Our target is a WYL domain-containing protein from Bacteroidota: MAAVTPNIQFTLLVKIEGRLREFNFRKRSAQLYDVDTADEKGARFQFNWKEVDGAWEITSLANLPDWIRRNTSSLREKFHEHLL

Our starting binder is an antibody Fv: VH: QVQLLESGGKLVKPGGSLRLSCAASGFTSDDAWEIWIRQAPGKGLEWISYIDVSDGTTIYADSLMGRFTISRDNAKNSLYLQMNSLRTEDTAVYYCARDYVEYDDDANPVKPDVHWGQGTLVTVSS VL: DIVMTQSPLSLPVTPGEPASISCRSSQSLLYFNGEQELEWYLQKPGQSPQLLIYLASNRLSGVPDRFSGSGSGTDFTLKISRVEAEDAGVYYCMQGLQNPPTFGGGTKVEIK

Here is the predicted structure of the unmutated complex.
């Protein structure tokens, strides 16, 4: 993060496989976010969330648990609601 | 060819109001942040507020919340700072800045692009 | 707010000699992705501040390689290997980890 740009953050609550999960977003640009989340045991997972050809995607699925990898549509839906 | 040009700084009485302007030209992307920063005479830099050019999101320093309002006129490509209930401690040179960063595929910044205006002096005195 | 403390406040330097400026933060500037959210600015007399170093150690394009930044966590250093007359001015560190961004009090570099 460069220059005098403030740190813009928000949290989304996403229902995944019957469980309400917190996803913490930090804006990097209009097309890029850092995302941080945790499982029920407190293990942390981090990924980048990038807009590609009009759709928001996780840029790297390596080392992410299945409950994240398989539920990007639910994350995308909540993210779009937040943008409105 | 990019330029930021502040205007509107002048002498005002305590309790008064003043609007500062910052005209932007030559920028090709609206994926940027525009910021107000001030510098009191003989002192350091203090961040005031910013606006996300792309979506209009604003954030203010807590100590200034409620007295200062940042806004933007997209048609004029101009940034504003409305200052109310001015105090002598608000005396400062006020700078606008514009910040854009390109990121690579691993989300590392590779091309920060930061520009500052020349500043405009606000003096709050009886 | 994160407090940024710089030392020294004033640094007279003979041309051609090295200079070193310290910046300390009241809490770690390490972000989860490994980035140190620390920047260095120079404000030359009569001018607006200009960015020199971002993410603690990355020089902005066009900044001479005599400038280098280092450090992590709460302790950061800006070094100028051989000071030139044009390097005179006030140097500021700034943290970008938490809102509001906050600046150090500045270090005035004077050419003797």

The site combines the target's N-terminal stretch, Met1 to Gln9, with strands carrying Arg26, Lys27, Arg28, Asp34, Asn48 and Lys50. So we have mostly small, nonpolar side chains beside a largely basic surface. Binder residues are labelled VH or VL and numbered sequentially along each chain; unlabelled residues are the target's.

Every structure and outcome here is a model's prediction, with no experimental test behind it. We compare each candidate with the parent, meaning the best design so far.

We begin with VH p.Trp33Tyr and VH p.Pro112Val, and predicted affinity increases. In CDR-H1, tyrosine packs against Thr5, as tryptophan did. In CDR-H3, valine takes over proline's contact with Ala2. The partners are unchanged, so the contacts don't explain the gain, and we can't divide it between the substitutions. This candidate becomes the parent.

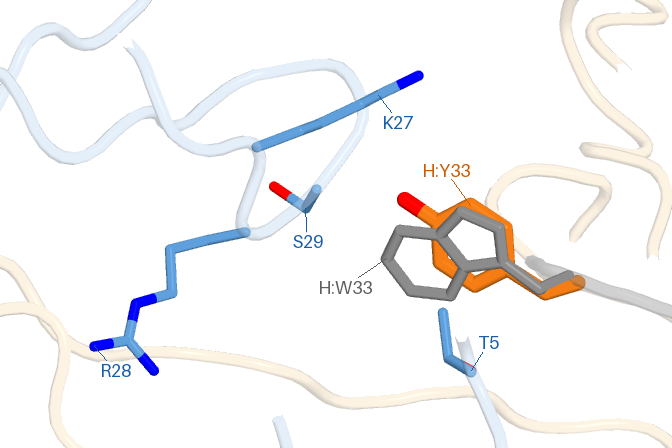
VH p.Trp33Tyr near Thr5, Lys27, Arg28 and Ser29, with the old side chain gray, the new one orange and target residues blue. Here and below, any dashes link polar atoms that lie close in one sampled model; the text follows the consensus of the predictions, so the two can differ.

Next comes VH p.Val112Phe, and predicted affinity is lower. The ring still rests on Ala2, and some packing appears elsewhere, but VH Asp31 loses its hydrogen bond to the Ala30 backbone, and VL Tyr31 its bond to Asp34. Perhaps making room for the bulkier side chain shifts the fit. We keep valine.

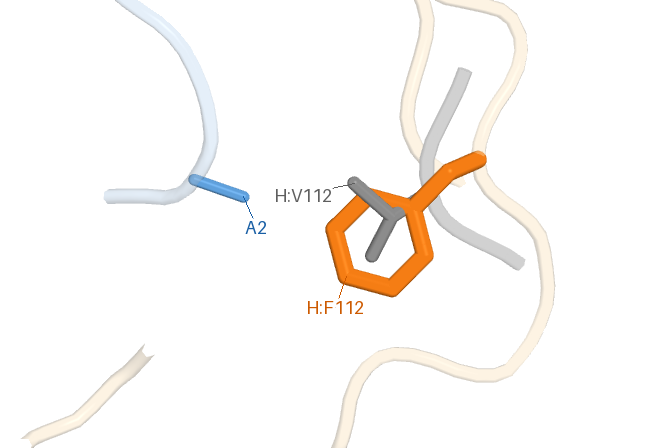
VH p.Val112Phe beside target Ala2.

With VH p.Asp105Ser, VL p.Tyr31Phe and VL p.Phe32Tyr, predicted affinity is essentially unchanged. The serine gives up a salt bridge to Lys50. In CDR-L1, VL Phe31 stays against Arg26 but has no hydroxyl to offer Asp34, while VL Tyr32 gains hydrogen bonds to the backbone of Asn24 and Asp34. Gains and losses may cancel, and the parent stays.

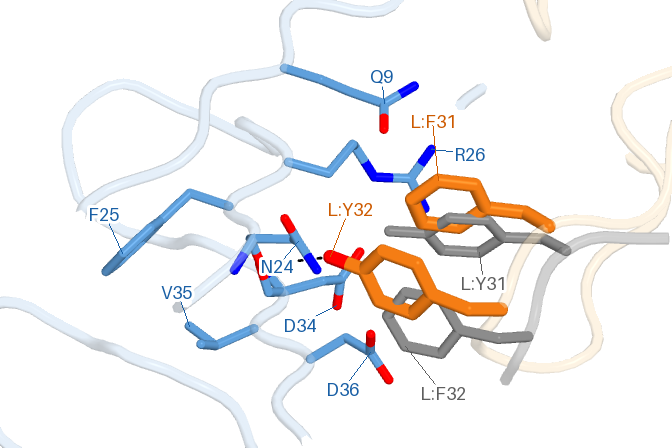
VL p.Phe32Tyr and VL p.Tyr31Phe near target Gln9, Asn24, Arg26 and Asp34.

The combination of VH p.Asp106Gln, VL p.Tyr31Gly and VL p.Tyr54Phe is predicted to impair binding. The glutamine reaches from CDR-H3 to the Thr59 backbone and Leu61. But glycine abandons the tyrosine's contacts with Arg26 and Asp34, and VL Phe54, in the framework, no longer rests on Ala2. Those losses plausibly outweigh the new reach, and we carry nothing forward.

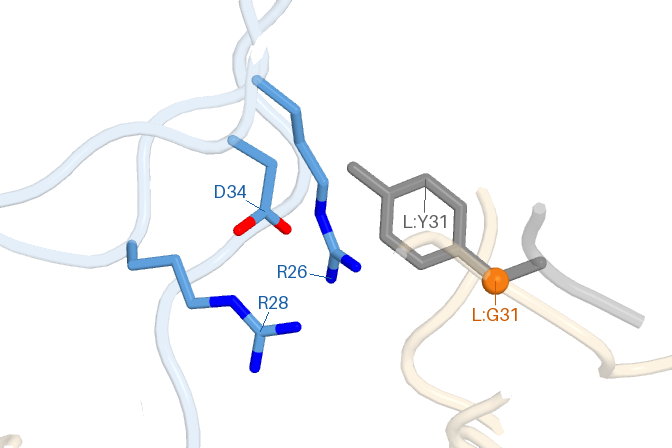
VL p.Tyr31Gly near target Arg26, Arg28 and Asp34.

Now take VH p.Tyr33Gln, VH p.Asp99Leu and VL p.Pro101Trp. The predicted effect is neutral. VH Gln33 lies against Pro6 instead of Thr5, and VH Leu99 trades a hydrogen bond to Thr5 for packing on Ala3. The tryptophan, in CDR-L3, leaves proline's partner Pro6 for Met1, Ala2 and Asn7. The N-terminal stretch seems to accept several arrangements, and we stay with the parent.

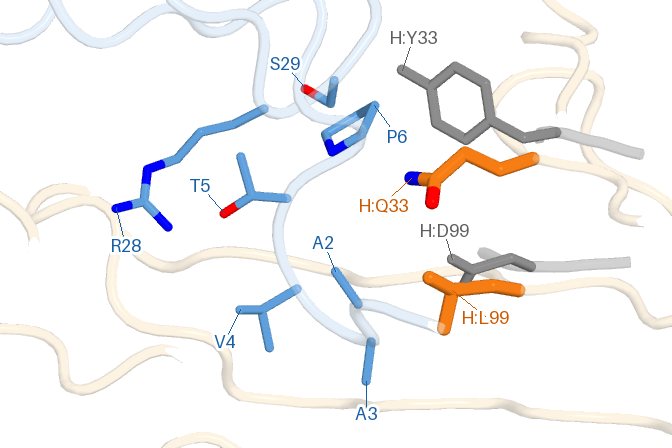
VH p.Asp99Leu and VH p.Tyr33Gln along target Ala2 to Pro6.

VH p.Tyr103Ser with VL p.Glu37Arg also leaves predicted affinity about where it was. In CDR-H3, the tyrosine covered Arg28, Ser29 and Leu32, whereas serine only grazes the target. In CDR-L1, the arginine forfeits glutamate's salt bridge to Arg26 and sits near the like charge of Arg28, though it donates a hydrogen bond to the Val4 backbone. From these contacts we might have expected a loss, so they explain little. Neither substitution is kept.

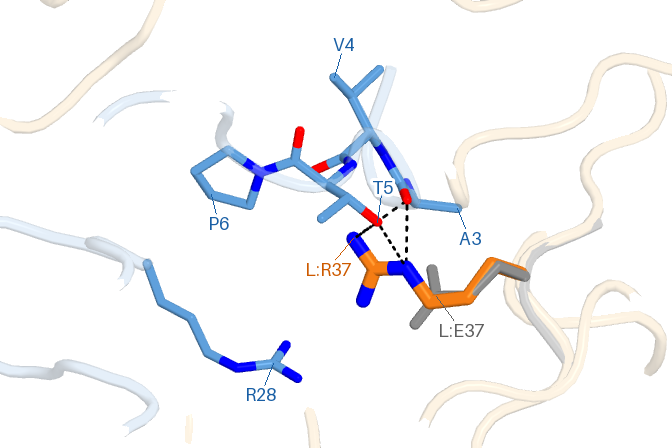
VL p.Glu37Arg near target Val4 and Arg28, with the old binder laid onto the new pose.

For VH p.Asp52Glu, VH p.Tyr103Ile and VL p.Asn33Gly together, predicted affinity is far lower. The model cannot place this binder reliably, so we have no new contacts to read. In the parent, VH Asp52 in CDR-H2 pairs with Lys27, VH Tyr103 covers Arg28 to Leu32, and VL Asn33 just brushes Arg28. A longer acid, a branched side chain or a floppier loop could each be responsible. We discard the candidate.

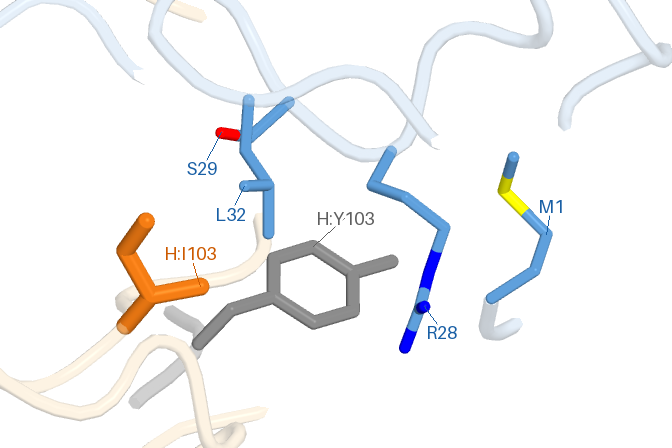
VH p.Tyr103Ile with target Met1, Arg28, Ser29 and Leu32.

VH p.Tyr103Met with VL p.Pro101Phe is inferior by the score. Methionine holds on to Arg28 but loses Ser29 and Leu32, while phenylalanine meets Pro6, as proline did. It is tempting to blame the missing tyrosine, but remember that the serine candidate lost that packing with no net cost. The cause remains open, and the parent stands.

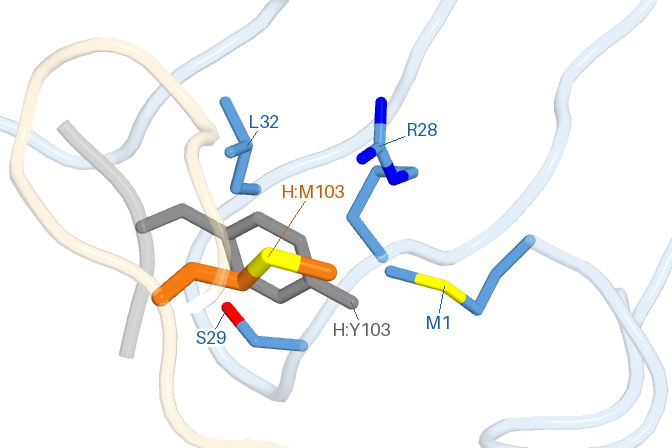
VH p.Tyr103Met with target Met1, Arg28, Ser29 and Leu32.

VL p.Phe32Leu, on its own, makes no appreciable difference to predicted affinity. Leucine keeps the contact with Asp36 and lets go of Gln46. Nearby, VL Tyr31 loses its hydrogen bond to Asp34, and VL Glu35 gains a salt bridge to Arg26. Position 32 apparently doesn't need an aromatic ring, but with no gain we retain phenylalanine.

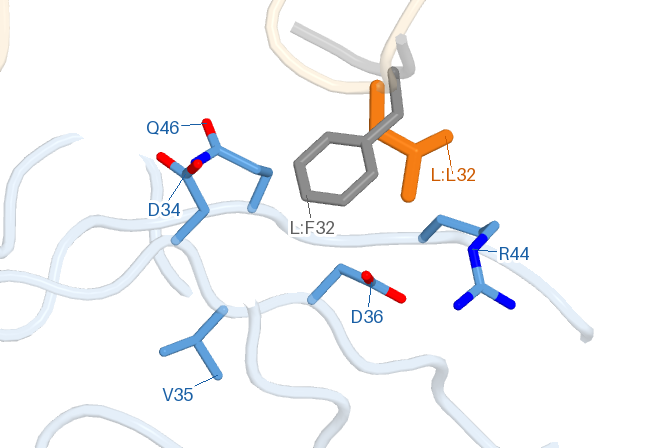
VL p.Phe32Leu near target Asp34, Asp36 and Gln46.

Here is VL p.Tyr31Gly by itself, and predicted affinity decreases. Both the packing on Arg26 and Asp34 and the hydrogen bond disappear, and VL Phe32 settling onto Asp34 doesn't make up for it. Other candidates lost that hydrogen bond with no net penalty, so the ring probably matters more than the hydroxyl, whether by covering Arg26 or by steadying the loop. Tyrosine stays.

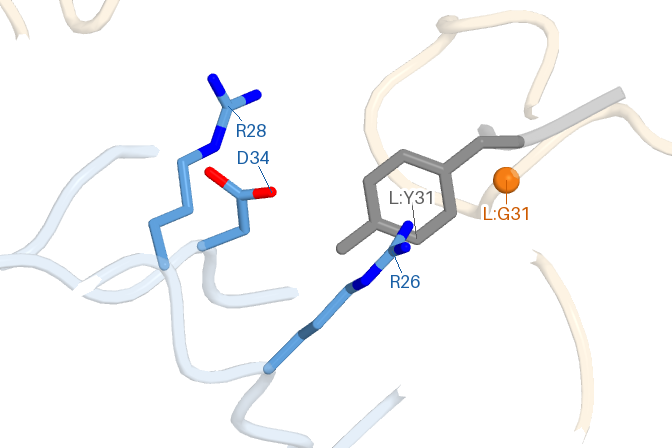
VL p.Tyr31Gly near target Arg26, Arg28 and Asp34.

When we combine VH p.Ile35Leu and VH p.Asp55Thr, predicted affinity holds steady. Leucine, in CDR-H1, loses isoleucine's contact with Val4, and threonine, in CDR-H2, cannot form aspartate's salt bridge to Lys27. The neighbouring VH Asp52 gains packing on Ile8 and may supply enough charge for that lysine. We continue from the same parent.

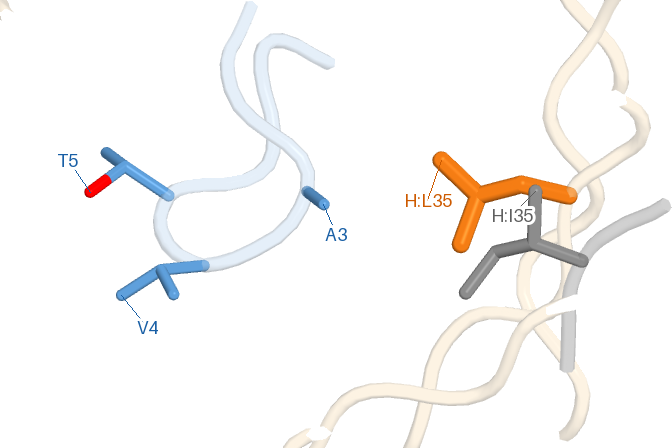
VH p.Ile35Leu near target Ala3, Val4 and Thr5.

VH p.Tyr33Gln with VL p.Glu39Val is about level by the score. This time the glutamine packs on Thr5 and hydrogen-bonds to it. Valine, in CDR-L1, still touches Ala3 but cannot replace glutamate's hydrogen bonds to the Ala2 and Ala3 backbone. Extra VH packing around Thr5 and Ile8 may compensate. Neither substitution goes forward.

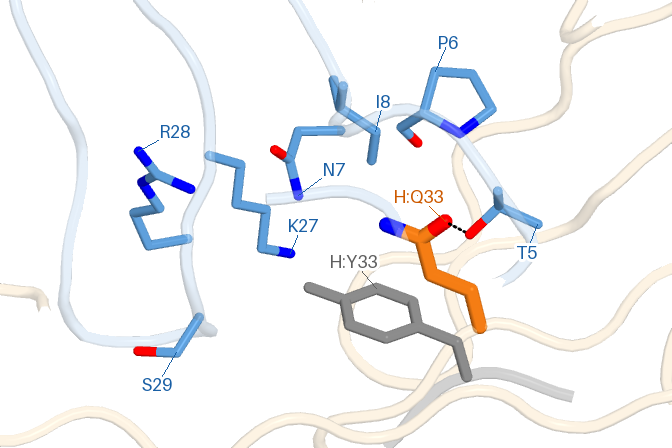
VH p.Tyr33Gln near target Thr5 to Ile8 and Lys27 to Ser29.

Then we have VL p.Asn33Lys, which is predicted to improve binding. The asparagine hardly reached Arg28, while lysine extends from CDR-L1 to hydrogen-bond with Asn48. Next door, VL Phe32 shifts from Asp36 onto Asp34 and Phe47. This substitution comes alone, so it earns the credit, probably because a long, flexible donor can reach a partner that asparagine cannot. It gives us a new parent.

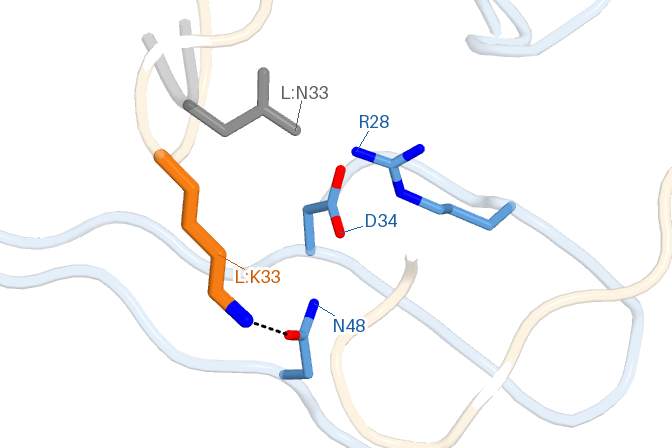
VL p.Asn33Lys near target Arg28, Asp34 and Asn48.

For VH p.Asp31Glu, VH p.Asp99Tyr and VL p.Glu35Arg, the predicted effect is negative. VH Tyr99 gains packing on Ala2 and Ala3 and a hydrogen bond to the Ala2 backbone. However, the longer VH Glu31 loses aspartate's hold on Ser29 and Ala30, and VL Arg35 replaces a salt bridge to Arg28 with like charges side by side. Either could contribute to the drop, and we keep the parent.

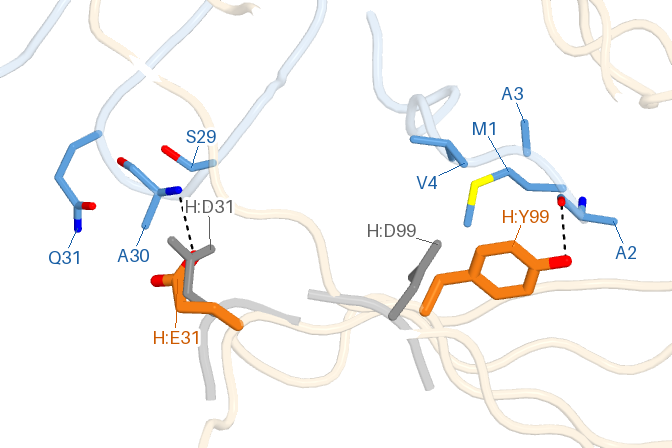
VH p.Asp99Tyr and VH p.Asp31Glu near target Met1 to Val4 and Ser29 to Gln31.

With VH p.Asp99Ser, VH p.Asp106Asn and VL p.Glu37Leu, predicted affinity is higher. VH position 99 goes from skimming the N-terminus to no lasting contact, and VH position 106 remains at the fringe of Asn48. VL Leu37 only grazes Arg26, where glutamate lay against Thr5. The contacts don't account for the gain. None of these acids has a salt bridge to the target in the parent, so removing them may spare the cost of shielding unpaired charges from water. We adopt all three.

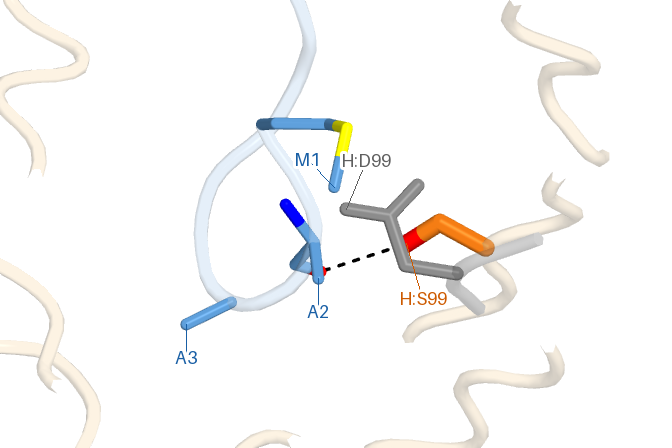
VH p.Asp99Ser near target Met1, Ala2 and Ala3.

VH p.Asn108Thr leaves predicted affinity much the same. Neither side chain at this CDR-H3 position makes a lasting contact with the target, which fits the result. We keep asparagine.

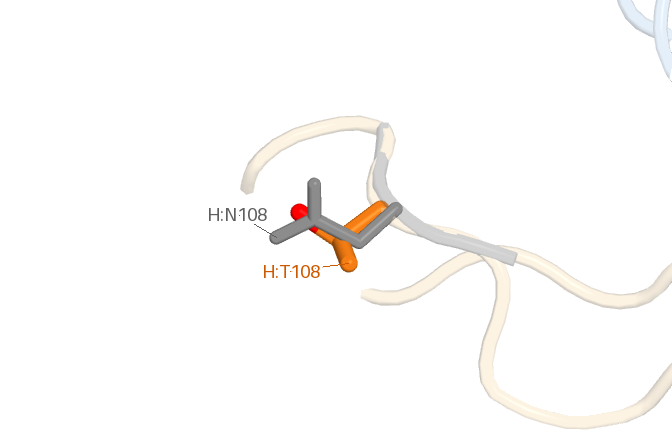
VH p.Asn108Thr, with no target residue close enough to be drawn.

Our best design, then, carries VH p.Trp33Tyr, VH p.Asp99Ser, VH p.Asp106Asn and VH p.Pro112Val, together with VL p.Asn33Lys and VL p.Glu37Leu. It is far superior to the start by the score, although its predicted interface is only moderately confident.

Here is its sequence: VH: QVQLLESGGKLVKPGGSLRLSCAASGFTSDDAYEIWIRQAPGKGLEWISYIDVSDGTTIYADSLMGRFTISRDNAKNSLYLQMNSLRTEDTAVYYCARSYVEYDDNANPVKVDVHWGQGTLVTVSS VL: DIVMTQSPLSLPVTPGEPASISCRSSQSLLYFKGEQLLEWYLQKPGQSPQLLIYLASNRLSGVPDRFSGSGSGTDFTLKISRVEAEDAGVYYCMQGLQNPPTFGGGTKVEIK

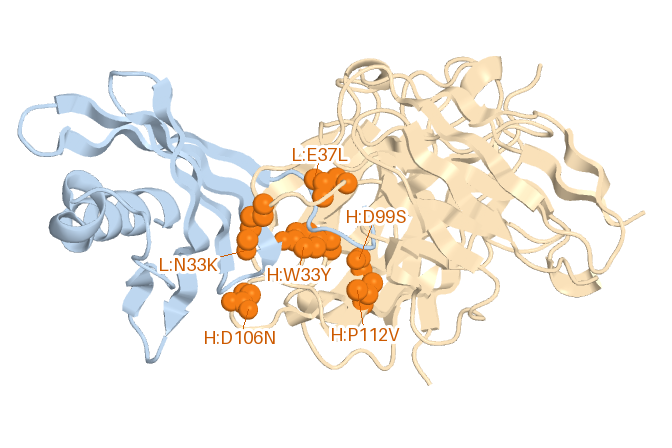
The final complex, with the target pale blue, the binder pale orange and side chains that differ from the start as orange spheres.

So what does this target want? The predictions favor a ring at VL 31 against Arg26 and Asp34, and a long hydrogen-bond donor at VL 33 reaching Asn48. Those are our clearest lessons, because single substitutions support them. The best model also pairs acids with the basic surface: VH Asp52 and VH Asp55 with Lys27, VL Glu35 with Arg28, and VH Asp105 with Lys50. The bridges from VH 55 and VH 105 look negotiable. VH Asp31 holds the Ala30 backbone, and VH Tyr103 covers Arg28, Ser29 and Leu32, though neither was changed alone.

Around the N-terminal stretch, the predictions favor nonpolar packing and backbone hydrogen bonds. VH Tyr33 now lies on Pro6 and Ile8, VL Glu39 binds the Ala3 and Val4 backbone, and Met1 nestles among VH Ile35, VH Ile37, VL Tyr41 and VL Met94. These contacts shift between models, so hold the details loosely. Neutral side chains at VH 99, VH 106 and VL 37 are favored as a group, and valine is preferred to phenylalanine at VH 112.

As for what to avoid, the predictions argue against glycine at VL 31 and a bulky ring at VH 112. More tentatively, they argue against arginine at VL 35, facing Arg28, and against changing VH 52, VH 103 and VL 33 all at once.